Interviewer: The target is small ribosomal subunit protein uS11 from Mycoplasma capricolum subsp. capricolum: MANPKPQAKKKIKKNIPKGIAHIHSTFNNTIVTVSDEKGNVLSWSSAGAIGFKGSKKSTPYAAQLISEAAAKGAMDNGVKTVSVEVKGPGPGRDAAIRALQMAGLEITSIKDTTPIPHNGVRPRKRPRG

The starting minibinder is: SEEEKRRAERELRAIMAKPEITVSDVIDGANDVLTLGSPELFLEFYDVLAEKAPDNLVDTFVRFVEADDPALYARAMRLFEANQ

Here is the predicted structure of the unmutated complex.
Amino acid sequence: MANPKPQAKKKIKKNIPKGIAHIHSTFNNTIVTVSDEKGNVLSWSSAGAIGFKGSKKSTPYAAQLISEAAAKGAMDNGVKTVSVEVKGPGPGRDAAIRALQMAGLEITSIKDTTPIPHNGVRPRKRPRG
Amino acid sequence: SEEEKRRAERELRAIMAKPEITVSDVIDGANDVLTLGSPELFLEFYDVLAEKAPDNLVDTFVRFVEADDPALYARAMRLFEANQ
Repeated sequence: MANPKPQAKKKIKKNIPKGIAHIHSTFNNTIVTVSDEKGNVLSWSSAGAIGFKGSKKSTPYAAQLISEAAAKGAMDNGVKTVSVEVKGPGPGRDAAIRALQMAGLEITSIKDTTPIPHNGVRPRKRPRG
Repeated sequence: SEEEKRRAERELRAIMAKPEITVSDVIDGANDVLTLGSPELFLEFYDVLAEKAPDNLVDTFVRFVEADDPALYARAMRLFEANQ
């Protein structure tokens, strides 16, 4: 069985100028993670990790603080530009994106990866006739 | 919410069934474990990640839960040690 305790690695400062910012915004939580292009996580933050509780976890203010923290950790690893992948309809998604820019990261693209909810009544196909 | 917990468990199970687990999957799965508050599901997802995911993602999952819900993490560690 694998040991679930994390091993504290010595901090190796990397120079990874281009990363991917993963913003997951739900009605219950906002999570911002910055990885390199190979999927190695460089920095992350969440509402719970910075002390927000309950409905305050999903506010634009929490999203701003979460995104700022993740961006600073990423910049400590040399990240200068990010492509952004946003998932979820939460109210903090735009605030999180803006906070990445304000922290000093250059955003090269934004991709919305939110799964389209099945609402039961929305037709997806348009007849051409 | 009880509906949110059912959705979280369904999503977590779907992630665990994937042949490849991405950064986005680890983030979603960690949030599902936190929503469920289950040390059993923490360990189950940990075992799946240890088998299918790079070490960096496994470490990210564990540190995420530890930072966000230290009580859940502590319960999971006690459960892990009890199963040795």

Designer: All structures and outcomes here are predictions, with nothing measured.

Interviewer: What does R63E do in the binder's fourth helix?

Designer: It ranks about the same, so the parent sequence stays. Arginine rests on target P6 and hydrogen-bonds to the Q7 backbone, while glutamate packs against and hydrogen-bonds to target W44. One attachment may compensate for the other.

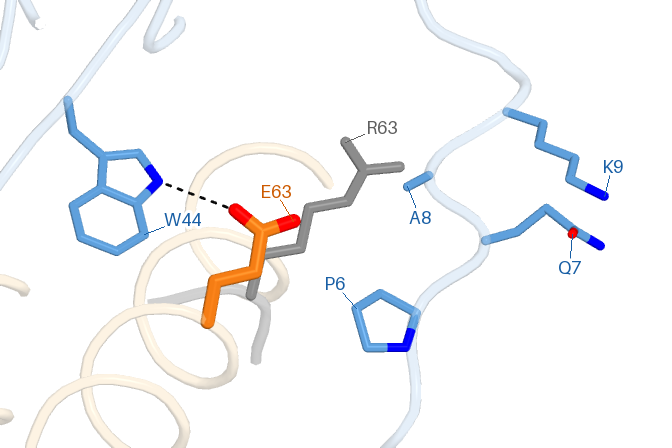
R63E near target P6, Q7 and W44, with the old side chain gray, the new one orange and target residues blue. In every panel, a dashed line is a polar contact in that particular model; a bond that most other predictions lack is treated as absent in the text.

Interviewer: And N56L, in the same helix?

Designer: Computed binding goes down. Asparagine lies against target N40 and V41 and hydrogen-bonds to the V41 backbone. Leucine only grazes V41, and its side chain cannot make that bond, which probably explains the loss.

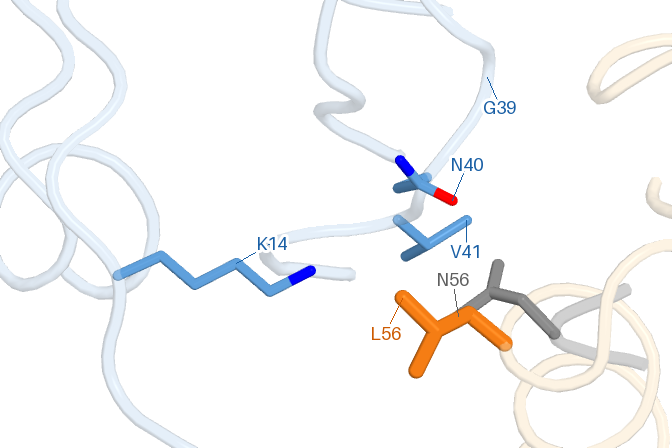
N56L beside target G39, N40 and V41.

Interviewer: What about N31L, in helix 2?

Designer: It ranks higher and becomes the parent sequence. Asparagine sits against target I31, whereas leucine lightly brushes H24, T26, N29 and I31. A nonpolar side chain may be easier to bury against these strands, even without tight packing.

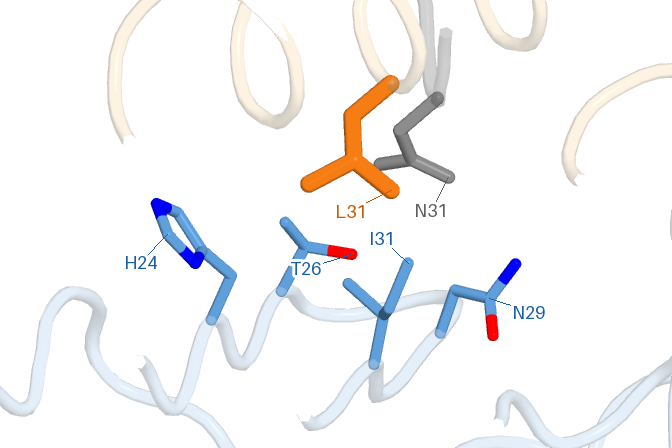
N31L facing target H24, T26, N29 and I31.

Interviewer: How does R63T fare?

Designer: The swap is predicted to be damaging. In this parent sequence arginine leans on target W44, which threonine scarcely reaches. Since glutamate is tolerated, the likelier cause is threonine's short, branched shape, a poor fit for helices, rather than the lost charge.

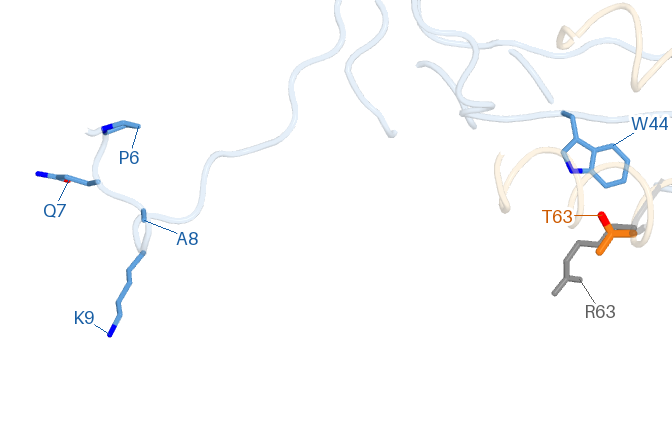
R63T near target P6, Q7 and W44.

Interviewer: What happens with D28A, in helix 2?

Designer: Computed binding holds steady, and the swap is not kept. Alanine gives up the salt bridge to target K87, but binder E11 forms one instead, possibly covering the loss.

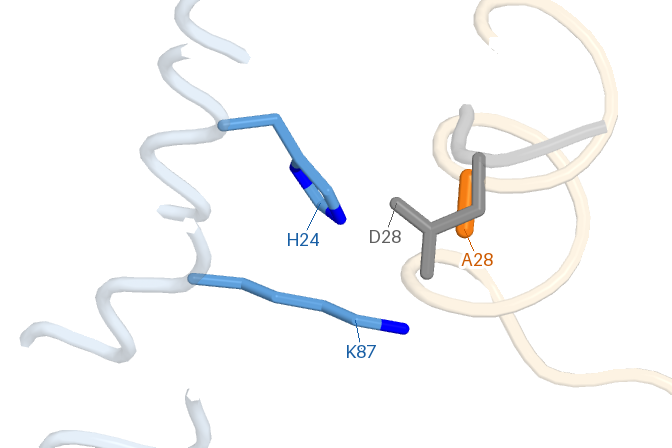
D28A beside target H24 and K87.

Interviewer: And D68A, in helix 4?

Designer: Computed binding goes down sharply. Aspartate hydrogen-bonds to target N29, S46 and the G48 backbone, and holds K57 through both a salt bridge and its own backbone. Alanine keeps no lasting contact, suggesting that this polar network is an anchor.

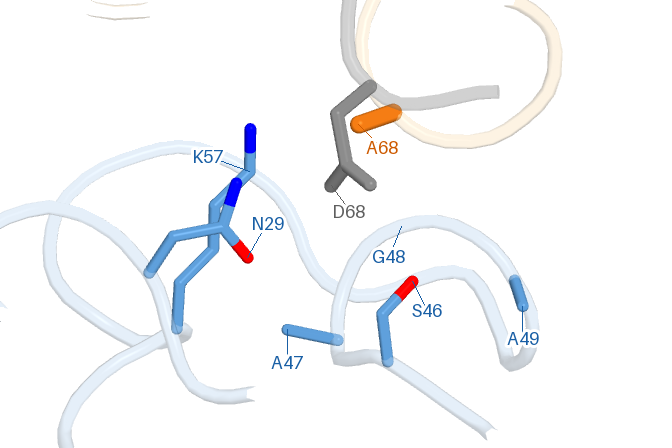
D68A among target N29, S46, G48 and K57.

Interviewer: What does L31S do?

Designer: It ranks lower, so leucine stays. Serine still skims target T26 and I31 but no longer reaches H24 or N29. Both polar residues at this position trail leucine, consistent with a preference for nonpolar bulk.

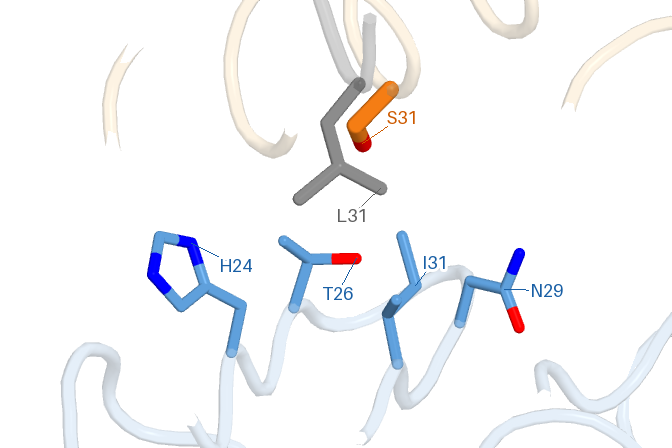
L31S facing target H24, T26, N29 and I31.

Interviewer: How about D68Y?

Designer: It ranks far lower. Tyrosine keeps a hydrogen bond to target N29 and lies against W44 and S46, but the bonds to S46, G48 and K57 disappear and the binder shifts. A large neutral ring seems unable to replace a compact carboxylate.

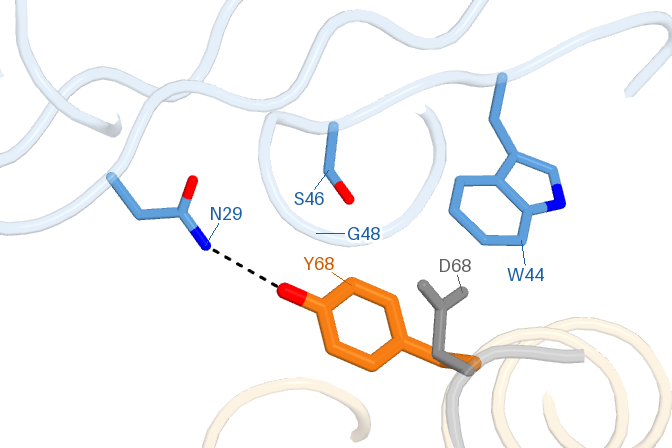
D68Y near target N29, W44 and S46, with the old binder laid onto the new pose.

Interviewer: And Y73V, in helix 5?

Designer: This is predicted to be severely damaging. Tyrosine rests against target P6, whereas valine meets W44 in a shifted arrangement, and binder D68 loses its backbone bond to target K57. The larger ring may help keep the binder seated.

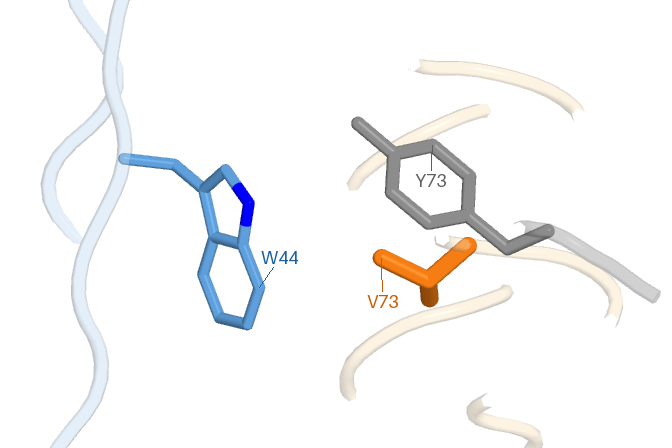
Y73V near target W44, with the old binder laid onto the new pose.

Interviewer: What comes of P39L, in helix 3?

Designer: Computed binding goes up, and the swap is carried forward. Neither residue has a persistent target contact, so direct interactions do not explain it. Replacing proline may settle the helix differently. Elsewhere the changes are mixed: binder I27 gains target H22, for example, while binder N56 loses target N40.

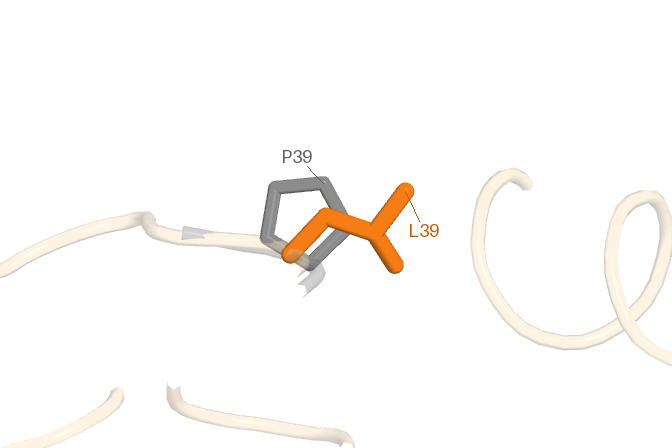
P39L, with no target residue close enough to draw.

Interviewer: What about D68E?

Designer: It ranks lower. Glutamate keeps the same bonds to target N29, S46, G48 and K57, so those do not explain the drop. Its extra length may nudge the neighbouring interface, where binder I27, L31 and A67 each lose some packing, although T60 and F64 gain some.

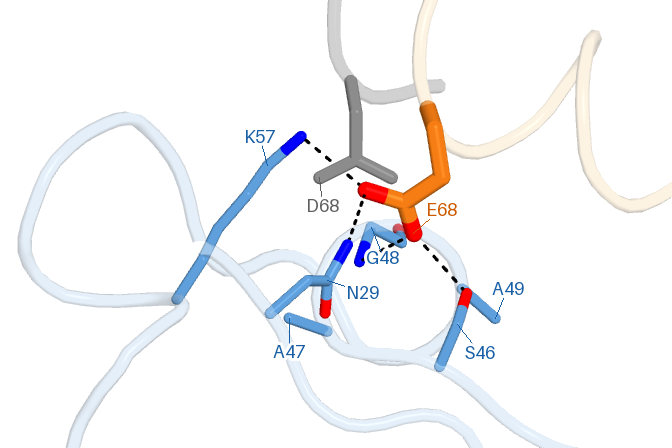
D68E among target N29, S46, G48 and K57.

Interviewer: And F64M, in helix 4?

Designer: The swap is predicted to be advantageous and joins the parent sequence. Both side chains nestle against target I31 and W44. With the partners unchanged, a closer fit by flexible methionine on this hydrophobic patch is only a guess.

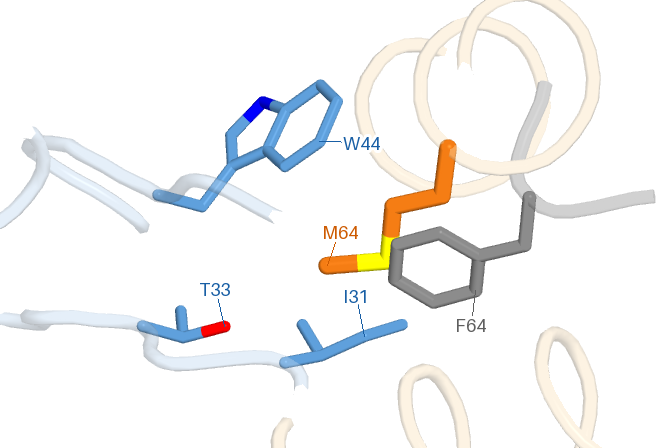
F64M against target I31, T33 and W44.

Interviewer: What does E81D do in helix 5?

Designer: Computed binding is essentially unchanged, and glutamate stays. Neither acid engages the target steadily here, so shortening it has little to disturb.

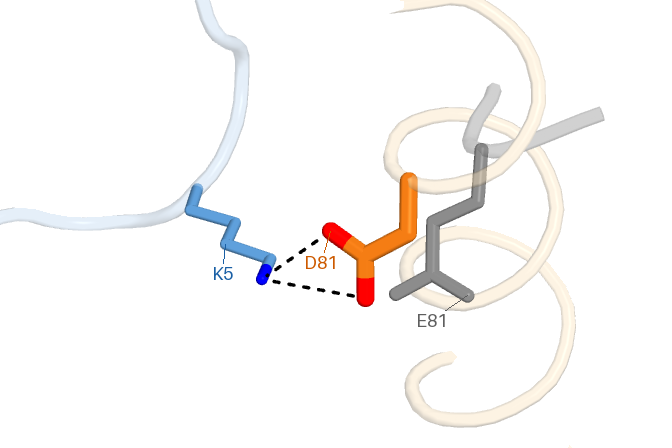
E81D near target K5.

Interviewer: And E4D, in helix 1?

Designer: It is predicted to be tolerated, but is not kept. The shorter acid loses the hydrogen bond to target N28, which suggests that bond contributes little.

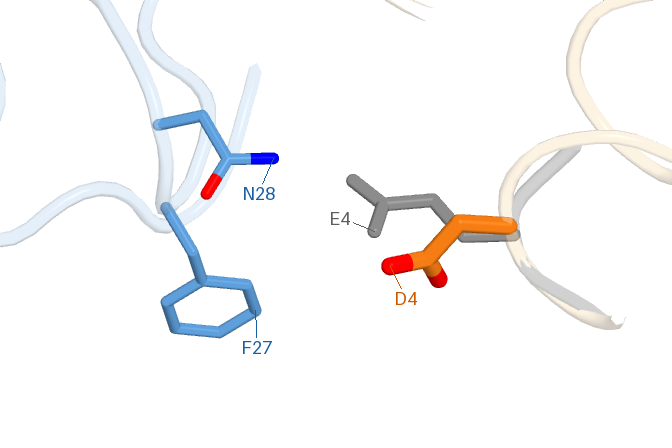
E4D near target F27 and N28.

Interviewer: How does the trial with D59N/L79W/E81D, across helices 4 and 5, turn out?

Designer: It ranks higher, and all three swaps are carried forward. None of the old residues holds a target contact. Now N59 grazes target Q7, W79 brushes target A2, and D81 forms a salt bridge with target K5. Binder Y46 also gains contacts with target N3, P4 and P6. A better grip on the target's N-terminal tail is plausible, but no single swap can take the credit, and E81D alone is neutral.

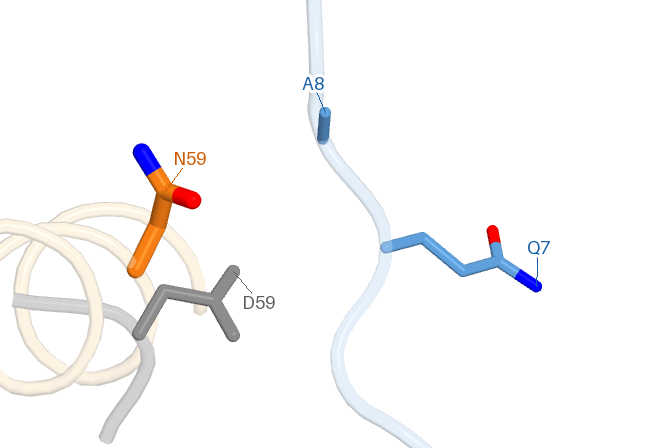
D59N near target Q7 and A8.

Interviewer: What about I27K/T60W/F80W, in helices 2, 4 and 5?

Designer: Computed binding goes down steeply. Isoleucine covers target H22, H24, I31 and T33, while lysine keeps only the histidines, hydrogen-bonding to H24. Tryptophan at 60 spreads from target V41 onto T33 and W44. At 80 it keeps target K5 and P6 but trades P4 for a bond to the N3 backbone. Binder S24 loses its bond to target H24, and binder N56 its packing on target N40 and V41. Charge on a nonpolar patch or crowding could be responsible, but the trial cannot separate them.

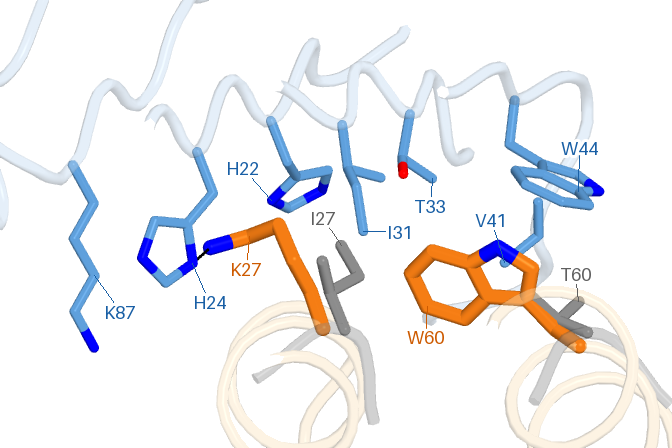
I27K/T60W near target H22, H24, I31, T33, V41 and W44.

Interviewer: And R63F?

Designer: It ranks level with the parent sequence, which keeps arginine. Phenylalanine leaves target W44 for A8. Like glutamate, it finds a surface to rest on, which may be what threonine lacks.

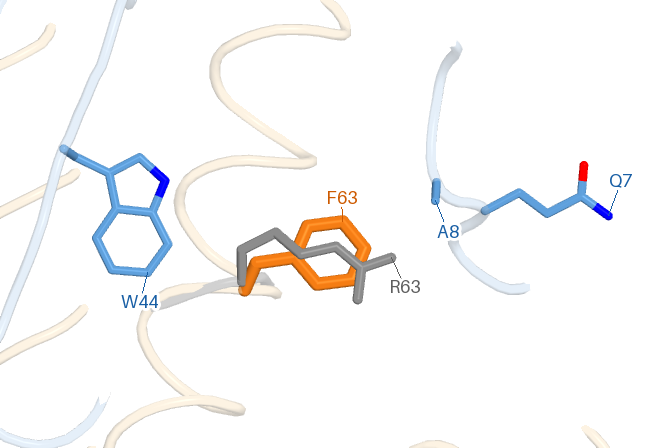
R63F near target Q7, A8 and W44.

Interviewer: What does A67S do in helix 4?

Designer: It is predicted to be tolerated, and alanine stays. Serine preserves the packing against target W44 and A49 and adds hydrogen bonds to S46 and the A49 backbone. Those may only repay the cost of taking its hydroxyl out of water.

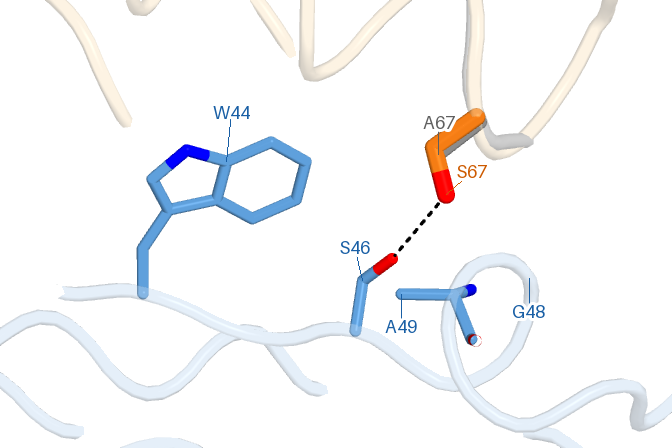
A67S beside target W44, S46 and A49.

Interviewer: Which design ranks highest overall?

Designer: The one carrying N31L/P39L/D59N/F64M/L79W/E81D, which ranks far higher than the start and has a confidently predicted interface: SEEEKRRAERELRAIMAKPEITVSDVIDGALDVLTLGSLELFLEFYDVLAEKAPDNLVNTFVRMVEADDPALYARAMRWFDANQ

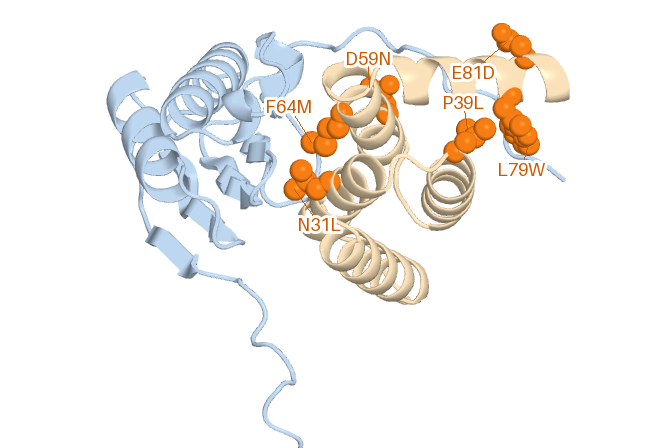
The final complex, with the target pale blue, the binder pale orange and side chains that differ from the start as orange spheres.

Interviewer: What does this target want from a binder?

Designer: The predictions favor aspartate at binder position 68, bonding to target N29, S46, G48 and K57. Even glutamate falls short there. Over the target's strands around I31 and W44, they favor nonpolar side chains: leucine at 31 and methionine at 64, alongside the retained I27. They also favor asparagine at 56 for the target's V41 backbone, tyrosine over valine at 73, and leucine over proline at 39. Binder Y46, M77, F80 and D81 line the target's tail, though their separate contributions are unresolved.

Binder positions 4, 28, 63 and 67 allow some variation. For predicted binding, avoid threonine at 63, small polar residues at 31, leucine at 56, the I27K/T60W/F80W combination, and above all stripping the carboxylate from 68 or the ring from 73.